Nanobody mutations against a high-potential iron-sulfur protein

Target, a high-potential iron-sulfur protein from Pseudomonadota: MVSRRNFVKLAAVSASVPLLGQVSLSASAAEKVPADDPAALSLKYVEVASDATRTDKGGVAGADQICGNCRFYADSDTPDWGGCVLFQNRLVAKGGWCVGWVPAT

Starting nanobody (VHH): EVQLQESGGGLVQAGGSLRLSCAASGSPFSITIYGWYRQAPGKQREVVAVILSDGTANYVDSVKGRFTISRDNAKNTVYLQMNSLKPEDTAVYYCNVVELEGEDPDEWGKGTLVTVSS

In silico complex, binder last:
Amino acid sequence: MVSRRNFVKLAAVSASVPLLGQVSLSASAAEKVPADDPAALSLKYVEVASDATRTDKGGVAGADQICGNCRFYADSDTPDWGGCVLFQNRLVAKGGWCVGWVPAT
Amino acid sequence: EVQLQESGGGLVQAGGSLRLSCAASGSPFSITIYGWYRQAPGKQREVVAVILSDGTANYVDSVKGRFTISRDNAKNTVYLQMNSLKPEDTAVYYCNVVELEGEDPDEWGKGTLVTVSS
């Protein structure tokens, strides 16, 4: 005899997979911004700032501009790499640069 | 040139909500990053959230999940929805832009004060 609980059990199993965020949990771990990342290409991000043509901005000479003194940069536990809010807090090289650069202060 | 005006600050109890507005006037924004920033007493101004021209929104970890940045291109306005507010969120809030193909504004606005009481 099939009981009323058997129907609820089947429905509960279907509803037990709110996987909306669980796969995302693994994918949200911090990573270095890859060179072919669409945002990196759009913002012309380079891991070595001297590879870019940098013009003076915000009272800072182009040659002195790096991710490490950018408004959007935050130090990380990875030496010489830090999170950048323009790249979803993914890691950028501290000595890198992009066209979104603005002085920290 | 672009001019920015912040509004919507006030006094709110912890756990409460506020919505800040940043009205932009002058030139249209075609390639612009909007940012919300805050400066607590005795501290440096820090970025809180950014929204890119394609609508992508990014947040610093301390506000992620509580704050939402959005833009209304028809009104040239950027918003910061602040939920689950904490006393640590007390600061003067500023908006600013990064022009990727133009000149940034020279100066910050007056900001809007947010006070979160316990």

The site is mostly loops. The target's F72, V85 and L86 form a hydrophobic patch, V99, G100 and V102 offer further nonpolar surface, and K57 and R71 bring positive charge. The starting binder covers the patch with I33, V47 and V50, meets R71 with Y37, and reaches V99 to V102 with CDR3. Numbering is sequential along each chain, with no antibody scheme.

All structures here are models, and all binding effects are predicted from them rather than measured. Each round mutates the parent, the best binder so far, and is compared with it.

Round 1 flags Y59→F + N96→F as a large predicted affinity loss. In the parent, Y59 in CDR2 hydrogen-bonds to target N89 through its backbone, and N96 in CDR3 grazes target R71. The variant has no reliable pose. Phenylalanine retains the backbone group at 59, so crowding at 96 is a plausible cause, though untested alone.

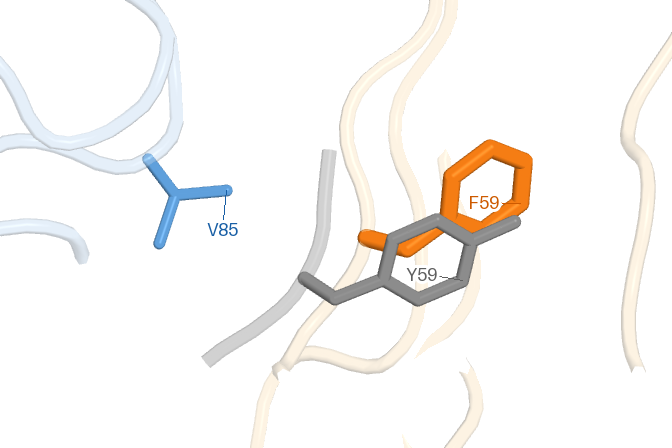
Y59→F near target V85, with the old side chain gray, the new one orange and target residues blue. Dashes in these pictures mark polar contacts in a single prediction; the discussion ignores those that don't recur across predictions.

Round 2 alters the binder by Y59→R + V98→P, and its predicted grip loosens sharply. V98 in CDR3 normally rests against the target's F72, G100 and V102. Proline may distort the backbone there, while arginine adds positive charge against an already basic site. With no dependable pose, the two effects cannot be separated.

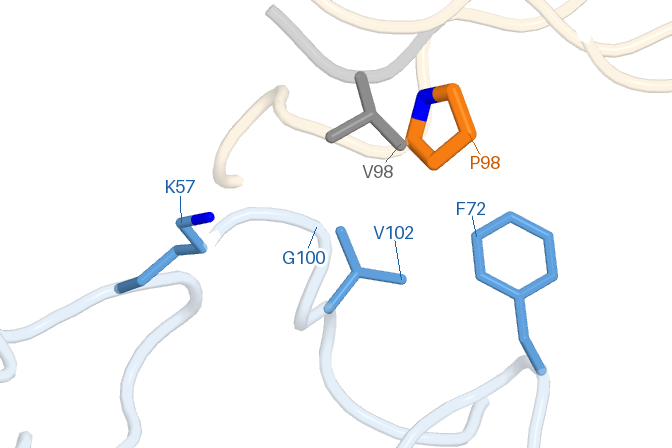
V98→P with target K57, F72, G100 and V102.

In round 3, the V98→F + D104→W complex is predicted to be much weaker than the parent's. Both CDR3 positions become bulky aromatics, and the acid that forms a salt bridge with target K57 is removed. No pose is convincing, and either crowding or the lost charge could be responsible.

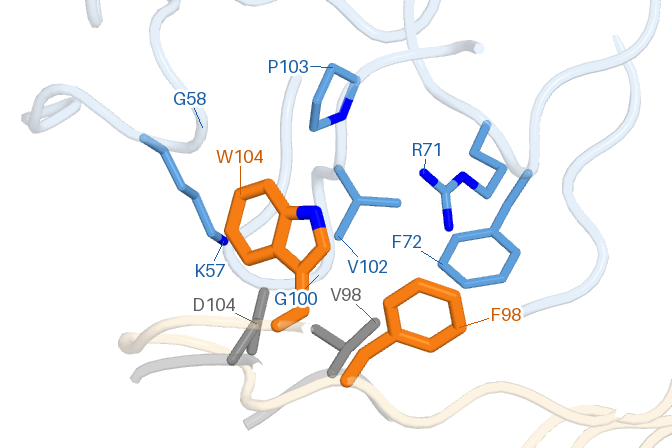
V98→F + D104→W with target K57, R71, F72 and V102.

Round 4 flags V98→T + L100→D as a major predicted loss. The parent's L100 lies against the target's L43 and V99. Aspartate is costly to bury on such a nonpolar surface, and threonine makes position 98 more polar too. This may explain why the variant finds no settled pose.

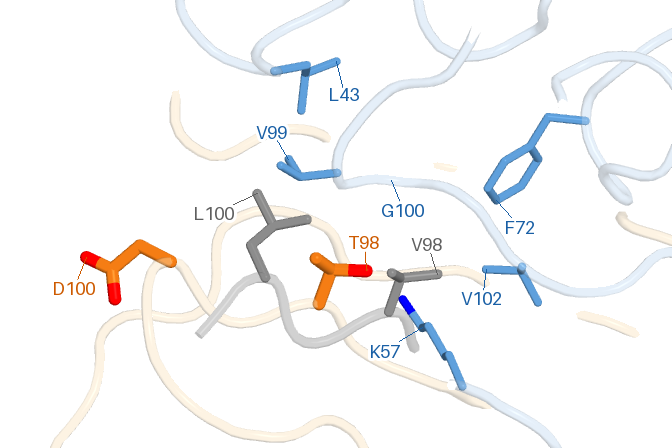
V98→T + L100→D with target L43, F72, V99 and V102.

Round 5 makes V98→H alone, and the modelled grip loosens. Where valine touches the target's F72, G100 and V102, histidine keeps only V102. In this parent, the polar ring appears to give up hydrophobic contact without finding a hydrogen-bond partner.

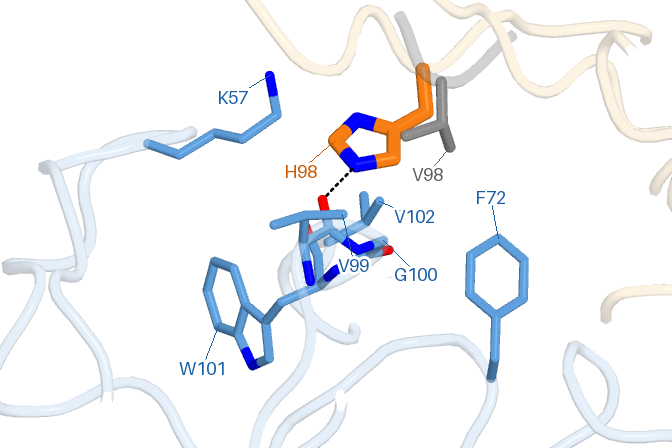
V98→H with target K57, F72, G100 and V102.

In round 6, the Y59→H + G102→E variant is predicted to bind more tightly than the parent. H59 preserves the backbone bond to target N89. In CDR3, G102 has no lasting contact, whereas E102 brushes target K57. Binder E103 gains a backbone-to-backbone hydrogen bond with target G58, while D104 loses its salt bridge and V98 leaves target G100. The loop seems to resettle, perhaps helped by extra negative charge near the lysine. Both mutations enter the parent.

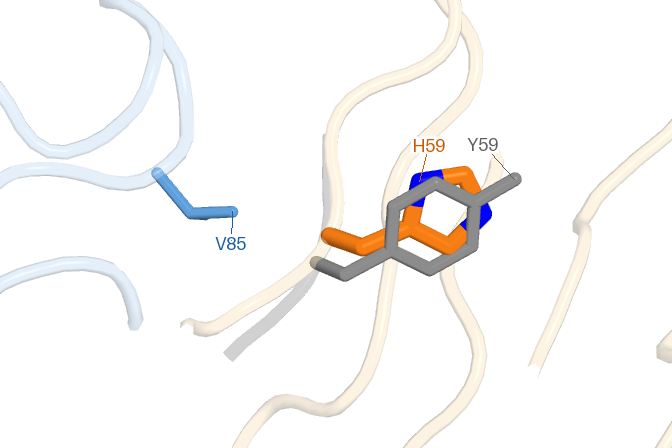
Y59→H near target V85.

Round 7 flags E99→D + P105→E as a predicted drop in affinity. In the parent's CDR3, E99 skims target K57 and P105 sits against target G58. Neither replacement holds a contact. New interactions, from binder N96 to target R71 and binder L100 to target G100, evidently do not compensate. Proline's rigidity may help shape the loop, and simply adding an acid is not enough.

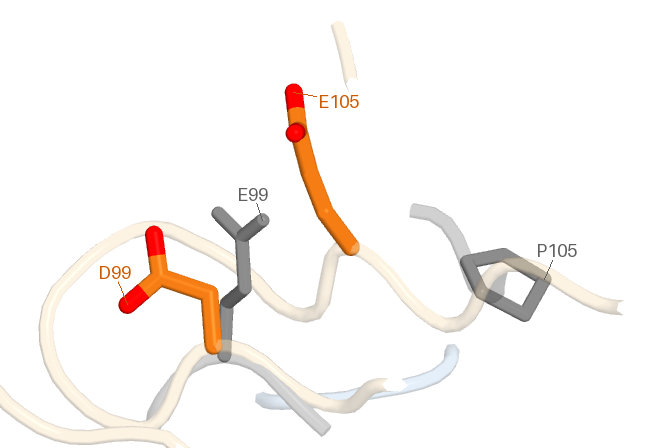
E99→D + P105→E, with the old binder laid onto the new pose and no target residue close enough to draw.

Round 8 introduces V50→L + V98→H, and the predicted grip tightens. L50 in CDR2 covers the same target residues as valine, F72, V85 and L86, with a larger side chain. H98 gives up target F72 but now hydrogen-bonds to K57 and lies against K57, G100 and V102. Binder A57 and N58 gain hydrogen bonds to target Q88, as N58 trades its bonds to the V85 and L86 backbone for close contact with L86.

The histidine that loses ground in round 5 thus has a polar partner here. Either L50 or the round 6 mutations could make that possible, so its value appears to depend on context. Both mutations are carried forward.

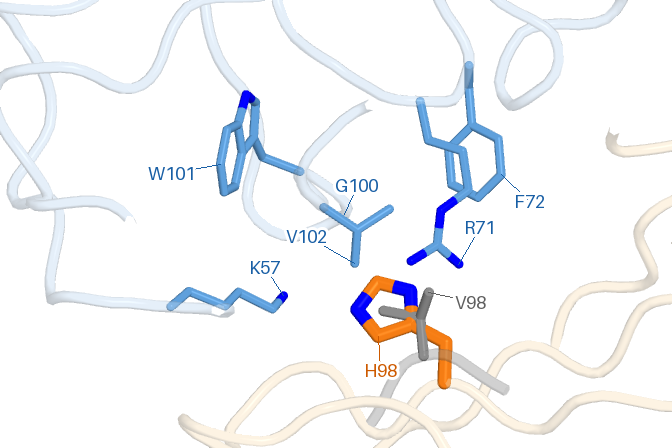
V98→H with target K57, F72, G100 and V102.

In round 9, the L52→F + E103→G complex is predicted to be less stable than the parent's. L52 in CDR2 only grazes target L86, while F52 presses against L43 and L86. However, binder I33 and N58 lose their packing with L86, and binder A57 loses its bond to Q88, so the ring may displace its neighbours. G103 keeps the backbone bond to target G58 and removes a like-charge pairing with target D56, but may make CDR3 too flexible.

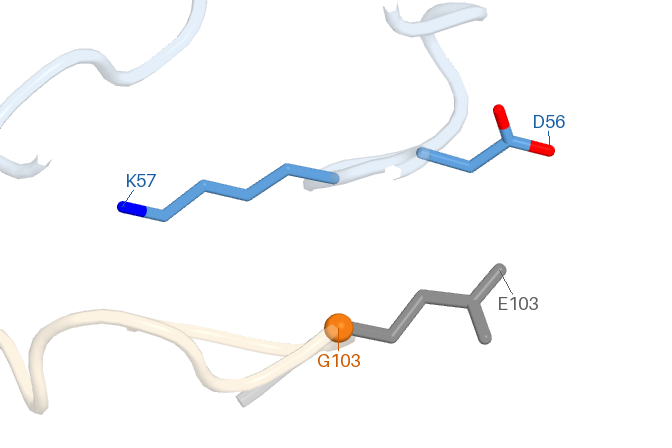
E103→G with target D56 and K57.

Round 10 flags N58→K + E102→Y as a steep predicted loss. Binder N58 nestles against the target's V85, L86 and Q88 and hydrogen-bonds to the Q88 backbone, a fit that a long, charged lysine is unlikely to reproduce. Tyrosine also removes the acid beside target K57. The variant has no trustworthy pose to show which matters more.

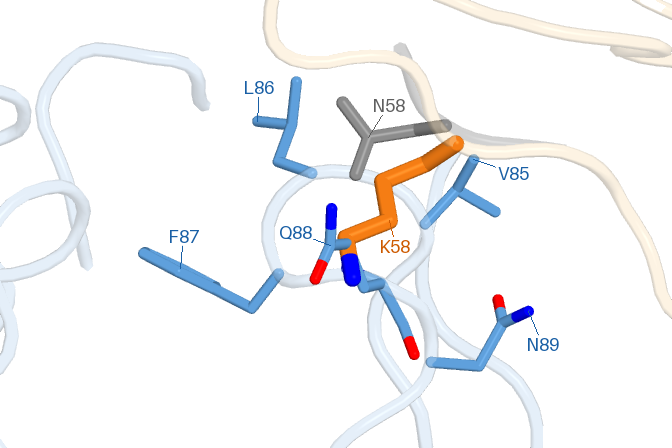
N58→K laid onto the parent's pose, with target V85, L86, Q88 and N89.

Round 11 changes the binder by D54→S, and its modelled grip tightens. Neither residue at this CDR2 position holds a steady contact with the target, so the contacts do not explain the gain. S54 joins the parent.

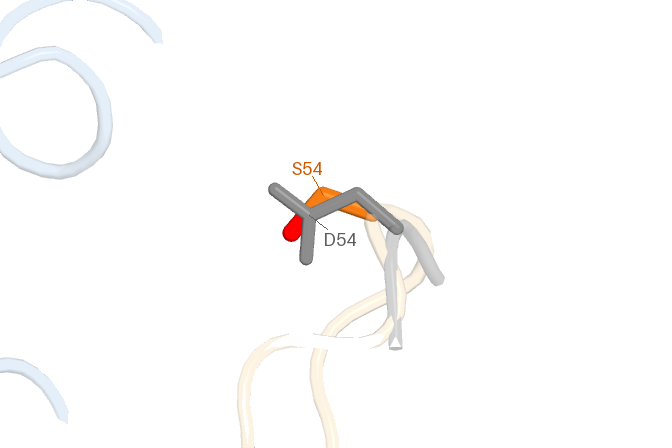
D54→S, with no target residue close enough to draw.

In round 12, the N58→L + H98→L variant is predicted to bind far less tightly than the parent. Leucine's side chain can supply neither the bond from binder N58 to the target's Q88 backbone nor that from H98 to target K57. No reliable pose emerges, suggesting that nonpolar bulk cannot replace at least one of these polar residues.

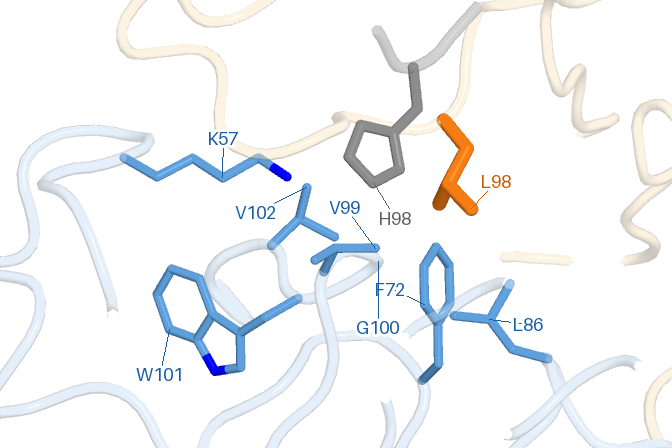
H98→L laid onto the parent's pose, with target K57, F72, G100 and V102.

Round 13 flags E99→A + E103→R as a predicted loss of affinity. A99 brushes target K57 just as glutamate does. R103 keeps the backbone bond to target G58 and ends the like-charge pairing with target D56, but loses contact with D56 and forms no salt bridge. CDR3 becomes considerably less negative, which may suit nearby target K57 poorly.

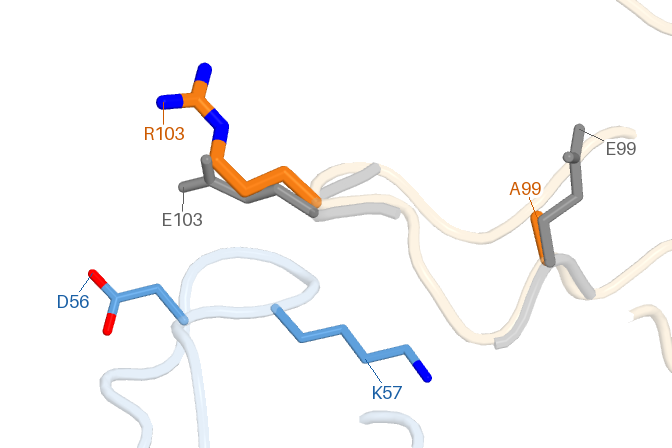
E99→A + E103→R with target D56 and K57.

Round 14 makes the reversion H59→Y, and the predicted grip stays about the same. The backbone bond to target N89 survives, although binder I33 slips off target L86 and binder V60 off target V85. Either ring seems acceptable here, which hints that G102→E matters more in round 6. The parent keeps H59.

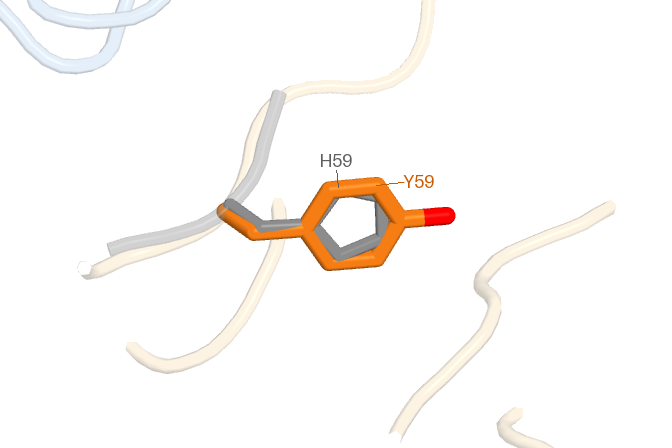
H59→Y, with no target residue near enough to show.

In round 15, the E101→G complex is predicted to be weaker than the parent's. Neither residue has a lasting target contact, but binder H98 no longer lies against target K57. The effect is probably indirect, through a more flexible CDR3 or the loss of negative charge.

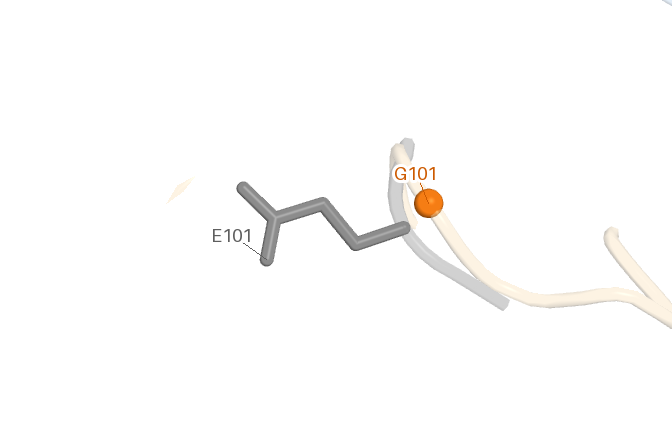
E101→G, with no target residue within drawing range.

Round 16 flags H59→Y + E101→G as a predicted decline. Y59 retains the backbone bond to target N89, binder V60 again leaves target V85, and G101 just reaches target K57. Given the two single mutations, glycine is the likely cause. H98 keeps its contacts this time, so their disruption cannot be the whole explanation.

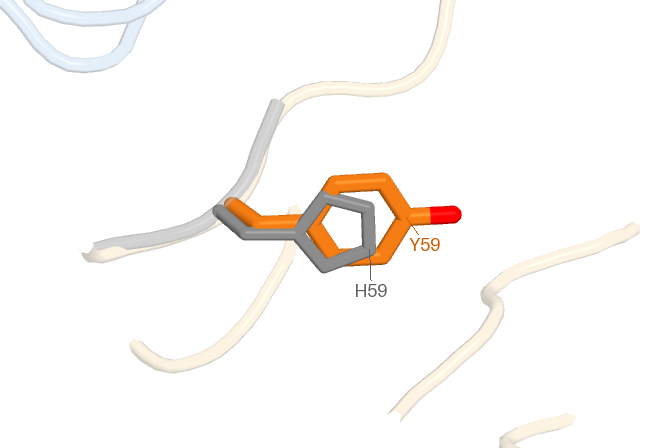
H59→Y, with no target residue close enough to appear.

Round 17 alters the binder by I33→F + N58→Y, and its predicted grip loosens greatly. F33 in CDR1 extends from target L86 to F72 and G100. Y58 touches target V85 and Q88 but lacks asparagine's bond to the Q88 backbone. The pose shifts: binder E102 gains a salt bridge with target K57, but framework residues Y37 and V47 lose target R71 and F72, respectively. The larger rings appear to lever the framework away from the site.

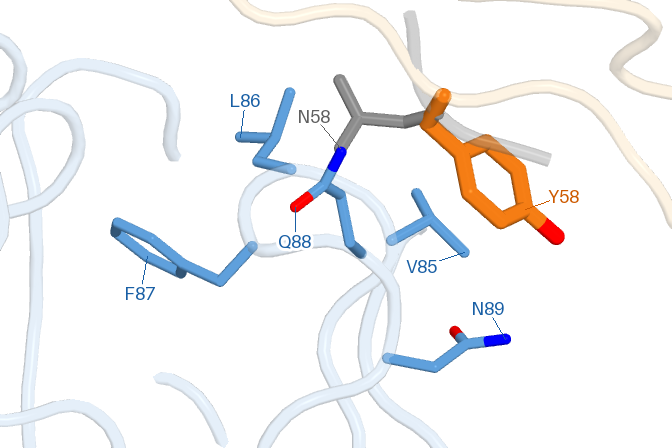
N58→Y with target V85, L86, Q88 and N89.

In round 18, the D106→L variant is predicted to bind much less tightly than the parent. D106 in CDR3 forms a salt bridge with target R71, whereas leucine only leans on target V102. The hydrogen bonds from binder Y37 to R71 and binder H98 to K57 also disappear. This single mutation suggests that the aspartate anchors a wider polar network.

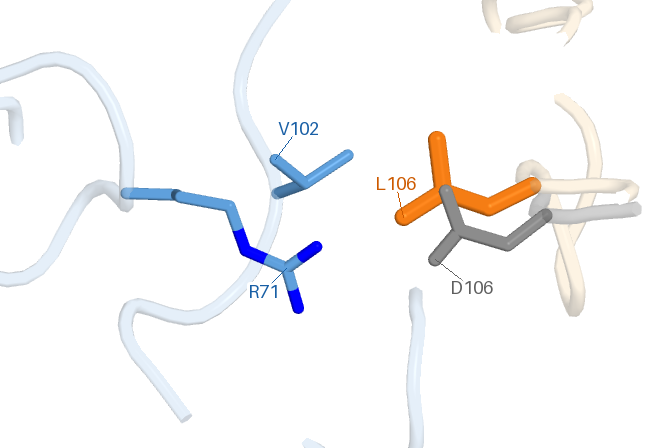
D106→L with target R71 and V102.

Round 19 flags P28→I + A57→T as a large predicted loss. Position 28 in CDR1 has no steady target contact with either residue. Binder A57 hydrogen-bonds to target Q88 through its backbone, while T57 only skims Q88. Threonine's branching may shift that backbone, though removing proline could also reshape CDR1.

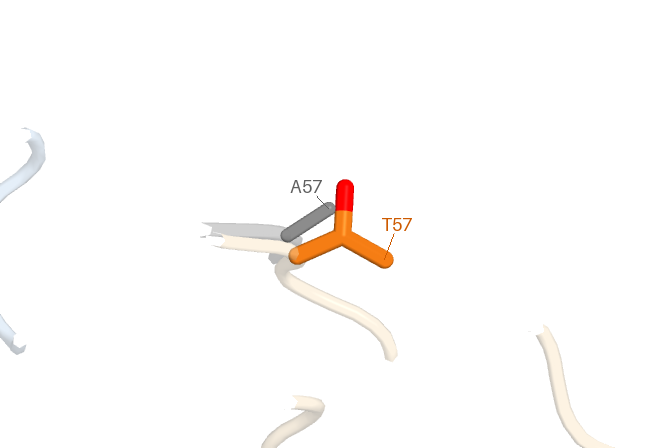
A57→T, with no target residue close enough to draw.

The best design overall is the round 11 variant, carrying V50→L + D54→S + Y59→H + V98→H + G102→E. Its interface is modelled with confidence, and it is predicted to bind far better than the start.

Final sequence: EVQLQESGGGLVQAGGSLRLSCAASGSPFSITIYGWYRQAPGKQREVVALILSSGTANHVDSVKGRFTISRDNAKNTVYLQMNSLKPEDTAVYYCNVHELEEEDPDEWGKGTLVTVSS

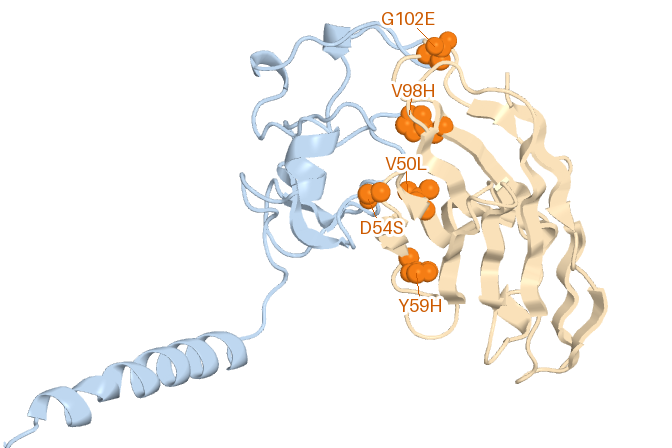
The final complex, with the target pale blue, the binder pale orange and side chains that differ from the start as orange spheres.

Against this target, the predictions favor moderately sized aliphatic residues, the binder's I33, V47 and L50, over the target's F72, V85 and L86, with binder L100 against target V99. Along the target's Q88 and N89, they favor small A57, hydrogen-bonding N58 and the backbone of position 59, where histidine and tyrosine both serve. Serine is preferred to aspartate at binder position 54, for reasons the contacts leave open.

The target's basic residues call for polar partners: binder D106 and Y37 for R71, and binder H98 for K57, provided the surrounding residues let it make that bond. The models also favor a CDR3 that keeps P105 and its glutamates, even E103 beside target D56. The clearest things to avoid are a nonpolar replacement for D106 and glycine at 101. Paired mutations also argue, less directly, against replacing N58, branching at 57, charging position 100 or adding bulky aromatics at 33, 52, 96 and 98.